Editing a nanobody against the copper chaperone PCu(A)C

The target, PCu(A)C from an Alphaproteobacteria bacterium: MKISHCTFLFLLSVFFMGANAHAEHNCARDAFAFASLKGVAHGAAFMTLHNPTKHEWNITKVTSDRAARTELHDHEHNAQGVMRMVHLKQLTIPAGASVSLAPSGKHVMLFDVKTPLVAGESFTVVFSDNNHIVCTVPITVRDR

The starting nanobody, numbered sequentially along its chain: EVQLVESGGGLVQAGGSLRLSCVASGIDLDDIINAWYRQPPGNERDWVATIFHDSTTYADSVKGRFTVSRDNAKNTLYLQMNSLEPEDTATYYCWDFPFQIWGQGTLVTVSS

Co-folded model of the target and the binder:
């Protein structure tokens, strides 16, 4: 008894390997925090955020396992040009746009860091649009 | 321009008192973290005290002798130093977070 030849169905199925596995990986550059100073239980993280998607981001939440509480902050200027720190409840990043998070501007505040930040360590900051994660950022700790 | 300017240092005998001031310009000290550090001659800068909102913390070597406070109306950070010891001799710096700006310092010399 001969086993019948399987019909070769030549499916021209282009295998689109999902390039989406690291979408949130390409969403930041130059991400760092300074090593902790003795006596200060708080930190800040800085980076350039980039929205590589075709959809606007409305970031309403930032988290990190390294801190008890994590917030986006910015500075306001009064009529005399005096800056004060304010909590940002939302950060909007248009499709394809970038936003700089820097000491004199918008930044990530890390409240009650669980262990002091030591140069050479890495930790993660996660940005979410409501309940949807849009960007996960590895932060490198460096000397002052 | 953002600046922190310390003043109130000087020469004082052991057991004496001094109050240091740190006046900020270009930033509002309200709702940020402020700290005092000191650098003894020939040594590294060391932490003295931190204030954030109503919470204060102190290095063990100054607990009960030093008090950090802030006057938001004057945009000024204070360090009240009582029962001064020769080991308190240092240049005292104020510092802020998150801007991480240092003042130029004010020298305190405690003679025995």
């Amino acid at each position: 008894m001969k086993i019948s030849h399987c019909t070769f169905l030549f499916l021209l199925s282009v295998f689109f390997m999902g390039a989406n596995a690291h979408a949130e990986h390409n969403c930041a550059r130059d991400a760092f925090a300074f090593a902790s100073l003795k006596g200060v239980a708080h930190g800040a993280a800085f980076m350039t955020l980039h929205n590589p998607t075709k959809h606007e981001w409305n970031i309403t939440k930032v988290t990190s396992d390294r801190a008890a509480r994590t917030e986006l902050h910015d500075h306001e200027h009064n009529a005399q040009g005096v800056m004060r720190m304010v909590h940002l409840k939302q950060l909007t990043i248009p499709a394809g746009a970038s936003v700089s998070l820097a000491p004199s501007g918008k930044h990530v505040m890390l409240f009650d860091v669980k262990t002091p930040l030591v140069a050479g360590e890495s930790f993660t900051v996660v940005f979410s649009d409501n309940n949807h994660i849009v960007c996960t950022v590895p932060i490198t700790v460096r000397d002052r | 321009e953002v600046q922190l300017v310390e003043s109130g240092g000087g020469l004082v005998q052991a057991g004496g008192s001094l109050r240091l001031s740190c006046v900020a310009s270009g930033i509002d000290l309200d709702d940020i973290i402020n700290a005092w550090y000191r650098q003894p001659p020939g040594n590294e800068r060391d932490w003295v005290a931190t204030i954030f909102h109503d919470s204060t913390t102190y290095a063990d070597s100054v607990k009960g002798r030093f008090t950090v406070s802030r006057d938001n109306a004057k945009n000024t950070l204070y360090l009240q130093m009582n029962s001064l010891e020769p080991e308190d001799t240092a240049t005292y710096y104020c510092w802020d977070f998150p801007f991480q700006i240092w003042g130029q310092g004010t020298l305190v010399t405690v003679s025995s």

All structures and the effects of all edits were computed predictions, not measurements.

Variant P98I+F99L behaved in prediction much like the starting design, which remained the incumbent. In CDR3, Ile98 kept proline's contacts with target Met85 and Met109 but lost His107, while Leu99 held target Met83 and lost His75. Binder Phe97 picked up target Val40. This methionine-rich patch apparently accepted more than one arrangement of hydrophobic side chains.

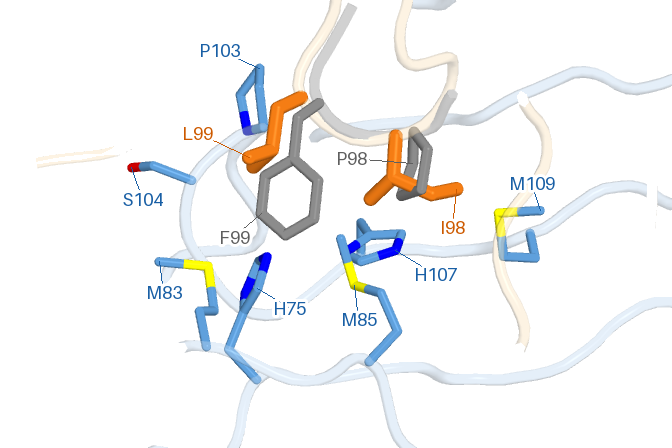
P98I+F99L, with old side chains in gray, new ones in orange and target residues, including His75, Met83, Met85 and Met109, in blue. The close-ups each come from a single predicted structure, whose polar contacts are dashed; the discussion ignores those that don't recur across predictions.

The model said F52Y left the interface about as strong as before. In CDR2, Phe52 had rested against target His42 and Phe111. Tyrosine kept only Phe111, suggesting that this position could spare the histidine contact.

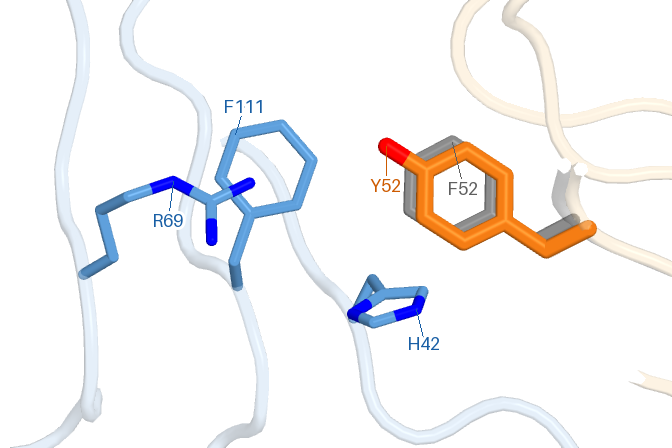
F52Y beside target His42, Arg69 and Phe111.

Under F97V, predicted affinity fell sharply. The CDR3 phenylalanine had lain across target His42, Gly43, Ala44 and Met109, and with valine no reliable complex emerged. Glycine and alanine leave a strand's surface open, and a short, beta-branched side chain probably covered it poorly.

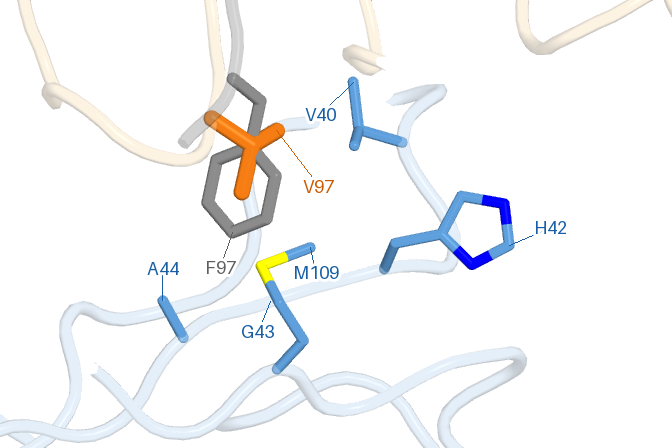
F97V with target Val40, His42, Gly43, Ala44 and Met109.

Variant T50I+F52L was predicted to be a severely compromised binder and could not be placed with confidence. Isoleucine lacks the hydroxyl with which binder Thr50 could hydrogen-bond to the target Gly39 backbone, and leucine removed the ring that had met target His42 and Phe111. Either CDR2 edit could have been responsible.

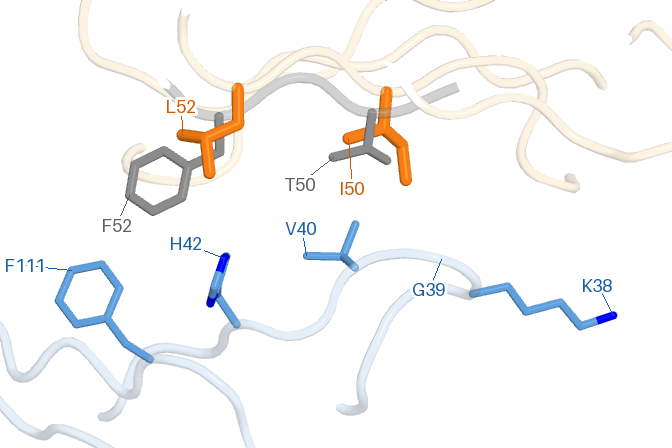
T50I+F52L near target Gly39, His42 and Phe111.

The model said T50S+F52H weakened the interface. Binder Ser50 preserved the bond to target Gly39, whereas His52 only grazed target His42 and lost Phe111. That pointed toward the smaller, more polar ring, although the two edits were not separated.

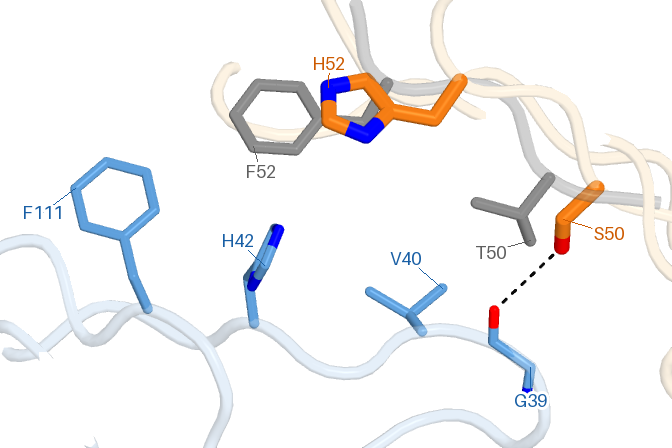
T50S+F52H with target Gly39, Val40, His42 and Phe111.

Under G26Y+D31V, predicted affinity hardly moved. In CDR1, Tyr26 retained the main-chain hydrogen bond to target Met83, which needs no particular side chain. Val31 settled against target Arg84 and Met85, where aspartate had only brushed the latter, and binder Phe99 reached target Ser104. The added contacts brought no evident benefit.

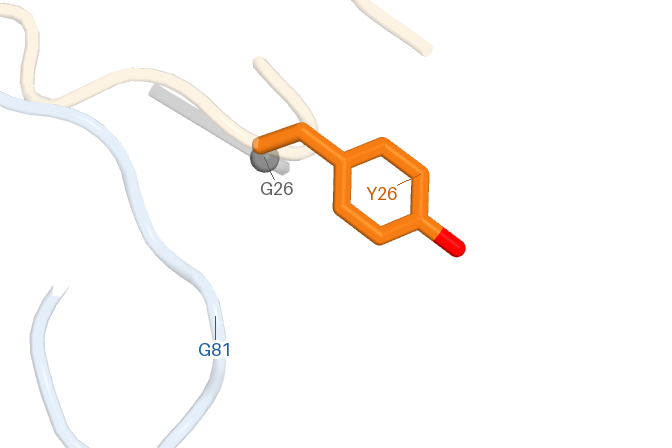
G26Y next to target Gly81.

Variant Q100D behaved as a greatly improved binder in the prediction and became the incumbent. In CDR3, Gln100 had touched target Phe34 and hydrogen-bonded to target Arg144. Aspartate gave up the Phe34 contact and formed a salt bridge with the arginine. Since this edit came alone, charge pairing was the likeliest explanation for the gain.

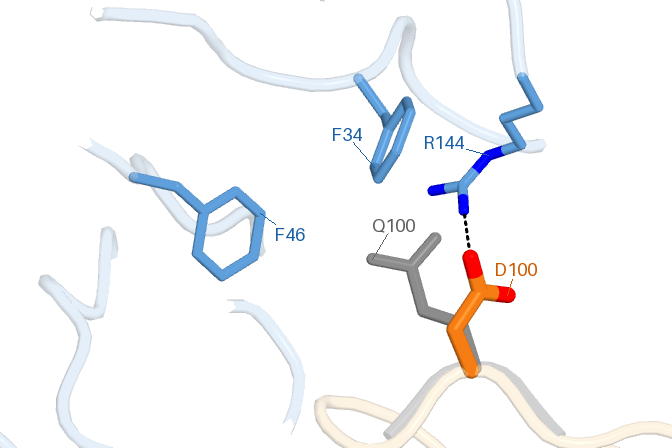
Q100D with target Phe34, Phe46 and Arg144.

According to the model, D28G+F97T weakened the new incumbent's interface. Binder Gly28 kept the backbone bond to target Met83 but lost aspartate's contact with Arg84. Thr97 merely skimmed target Ala44, vacating most of the surface phenylalanine had covered. Gains elsewhere, including a salt bridge from binder Asp30 to target Arg84, evidently did not compensate.

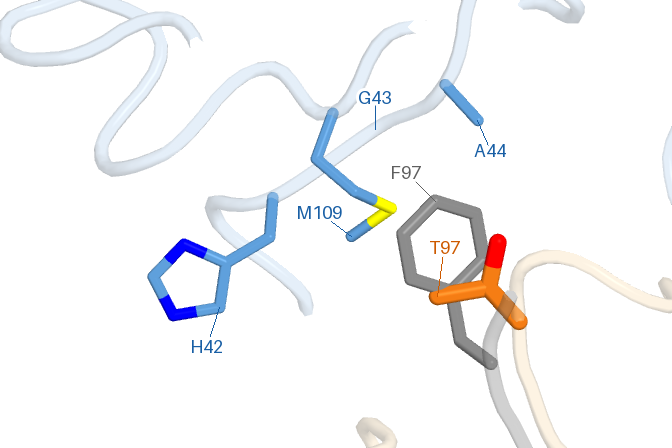
F97T facing target His42, Gly43, Ala44 and Met109.

Variant I32F+W95M came out as a poorer predicted binder. In CDR1, Phe32 met target Met85 as isoleucine had, while in CDR3, Met95 kept target Leu37 but lost Val40. Among other shifts, binder Phe97 exchanged target Ala44 and Met109 for Val40. The broad tryptophan ring may have helped position CDR3, though the extra bulk at 32 could also have mattered.

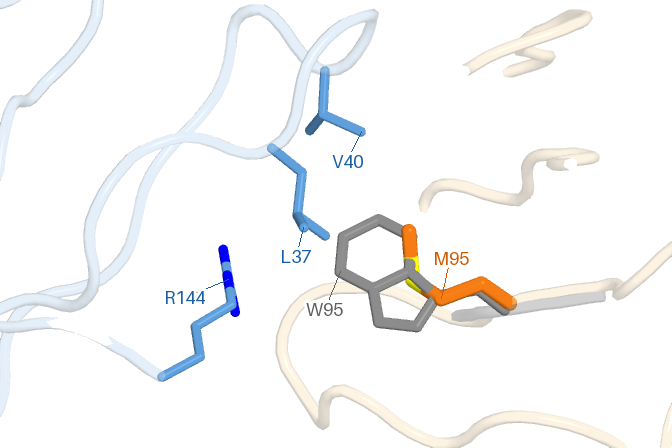
W95M with target Leu37, Val40 and Arg144.

The model said T57S left the interface intact. Threonine and serine alike made only glancing contact with target Gly39, so the lost CDR2 methyl group had probably contributed little. The edit was not kept.

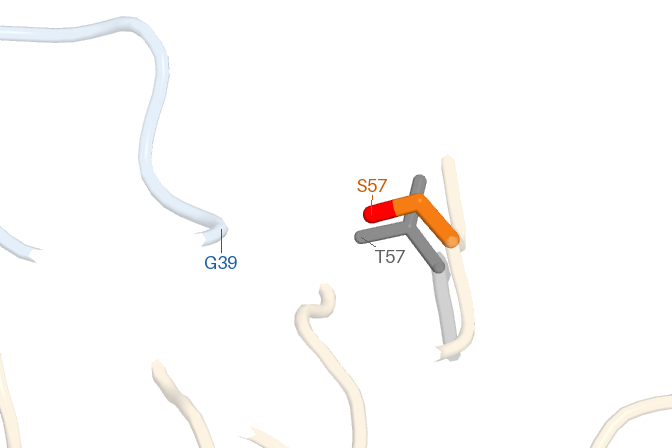
T57S beside target Gly39.

Under I32R+F97L, predicted affinity moved upward, and both edits joined Q100D in the incumbent. Binder Arg32 traded isoleucine's contact with target Met85 for a hydrogen bond to His75. Leu97 lost target Ala44 but still covered His42, Gly43 and Met109, so an aromatic ring seemed unnecessary there. Binder Phe99 also gained target Pro103 and Ser104, and binder Asp100 nestled against its arginine partner. Neither edit could be credited alone.

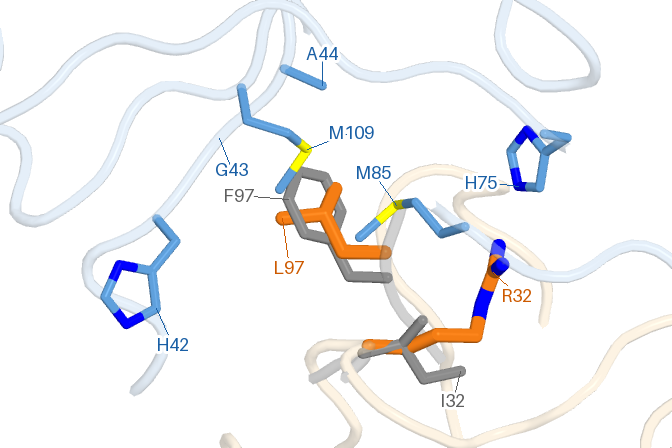
I32R+F97L among target His42, Gly43, His75, Met85 and Met109.

Variant L97P was modelled as a far weaker binder, with no dependable placement on the target. Proline's ring folds back onto its own backbone, so it probably could not match leucine's reach to target His42, Gly43 and Met109, and it may also have distorted CDR3.

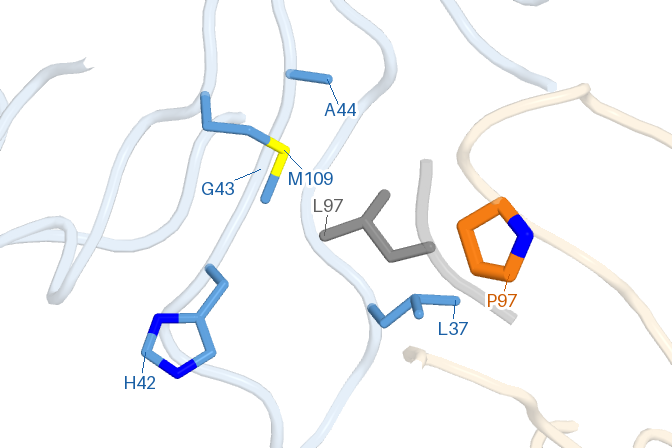
L97P with target Leu37, His42, Gly43, Ala44 and Met109.

The model said T50S+L97I weakened the interface greatly. Binder Ser50 again held the bond to target Gly39, while Ile97 touched target Gly43 and Ala44 but lost His42 and Met109. Together with the valine and threonine variants, this suggested that beta-branching suited position 97 poorly, even at leucine's size. A cost from serine could not be excluded.

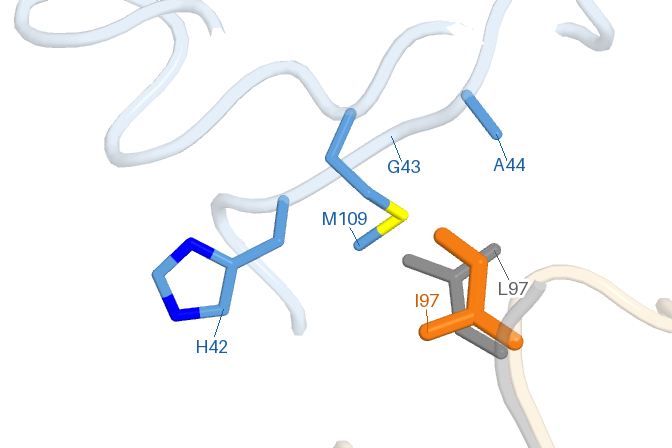
L97I against target His42, Gly43, Ala44 and Met109.

Under G26S+R32T, computed affinity stayed about level and the incumbent stood. Binder Ser26 maintained the backbone bond to target Met83, while Thr32 lost the bond to target His75 and only brushed Met85. The arginine's hydrogen bond therefore looked dispensable.

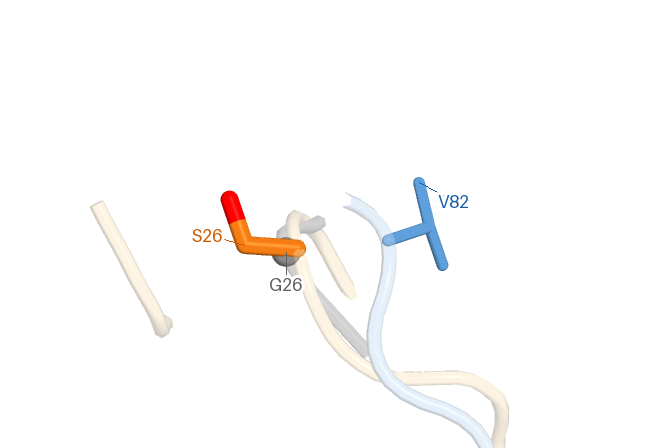
G26S next to target Val82.

Variant D28Y+D100S was predicted to bind about as well as the incumbent and was not carried forward. Binder Ser100 replaced the salt bridge to target Arg144 with a hydrogen bond and touched Phe34. Tyr28 kept its position's contacts, adding a hydrogen bond to target Asn78 and packing against Val82, and binder Pro98 reached target Phe46. These gains may have offset the lost charge pair.

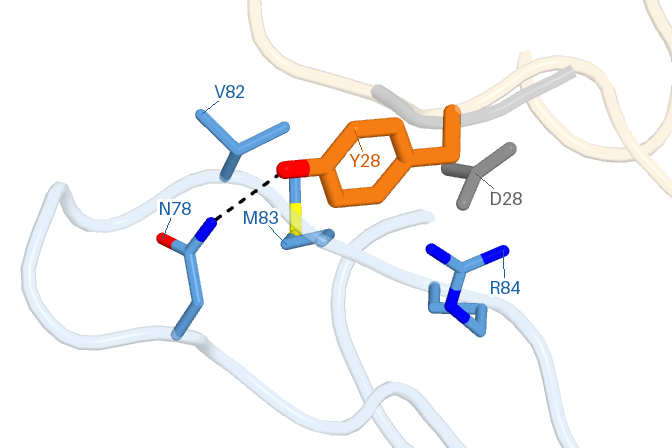
D28Y with target Asn78, Val82, Met83 and Arg84.

In the model, F52P+L97F weakened the interface. Binder Phe97 recovered its original contacts, but Pro52 left target His42 and Phe111 without finding another stable partner. Losing the CDR2 aromatic ring was a plausible cause, though giving up leucine may have contributed.

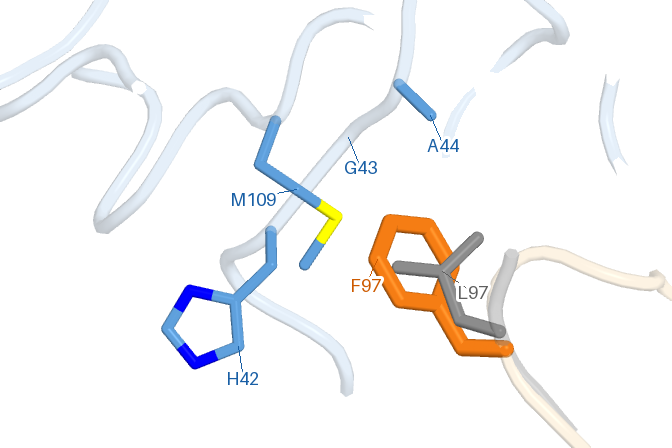
L97F facing target His42, Gly43, Ala44 and Met109.

Under F52Y+P98I, predicted affinity rose, and this variant became the incumbent. Binder Tyr52 again kept target Phe111 and released His42. Where Pro98 had touched target Met85 and His107, Ile98 met Pro103, His107 and Met109, the last of which binder Leu97 relinquished. Both edits had appeared in neutral variants earlier, so the gain may have depended on their pairing, on retaining binder Phe99, or on the edits adopted since.

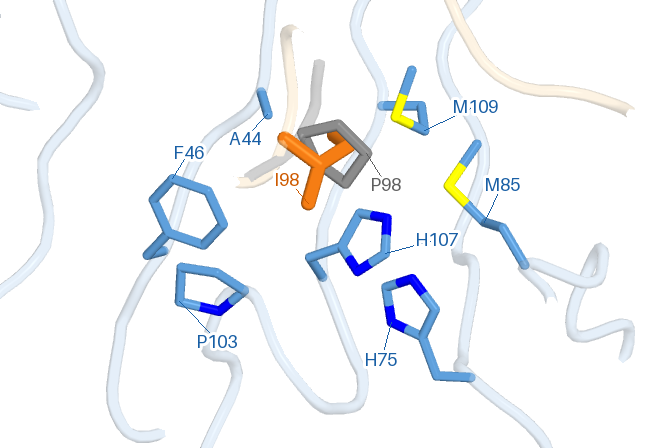
P98I amid target residues including Met85, Pro103, His107 and Met109.

The best design overall, predicted to bind far better than the start, carried I32R+F52Y+F97L+P98I+Q100D: EVQLVESGGGLVQAGGSLRLSCVASGIDLDDRINAWYRQPPGNERDWVATIYHDSTTYADSVKGRFTVSRDNAKNTLYLQMNSLEPEDTATYYCWDLIFDIWGQGTLVTVSS

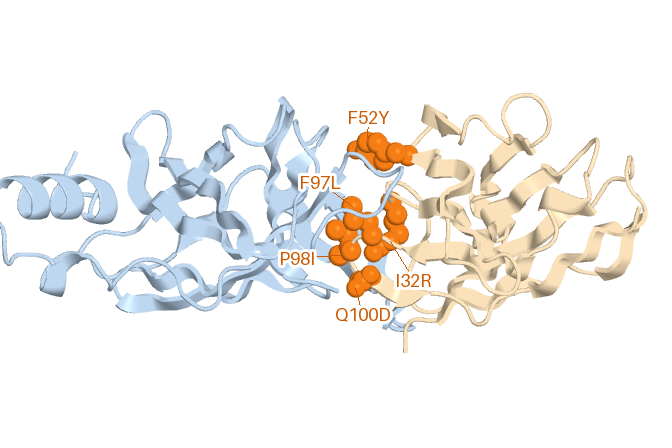
The final complex, with the target in pale blue, the binder in pale orange and side chains that differ from the start as orange spheres.

Against this target, the predictions most clearly favored aspartate at binder position 100, opposite target Arg144, following a hydrophobic stretch of CDR3. They preferred leucine or phenylalanine at 97 to cover the target strand around His42 and Gly43, and in the best design Ile98 and Phe99 covered the adjoining methionine- and histidine-rich surface. At binder position 52 they favored phenylalanine or tyrosine against target Phe111.

The favored designs also kept binder Thr50 bonded to target Gly39, and binder Trp95 against target Leu37 and Val40. Framework residues Tyr37, Asp46, Trp47 and Trp102 held the target loop from Leu37 to Gly39 but were never varied. CDR1, attached to target Met83 by backbone bonds, seemed more tolerant of side-chain changes. The predictions argued most strongly against proline or beta-branched residues at 97. Less certainly, because those edits came paired with others, they disfavored leucine, histidine or proline at 52 and the replacement of Thr50 or Trp95.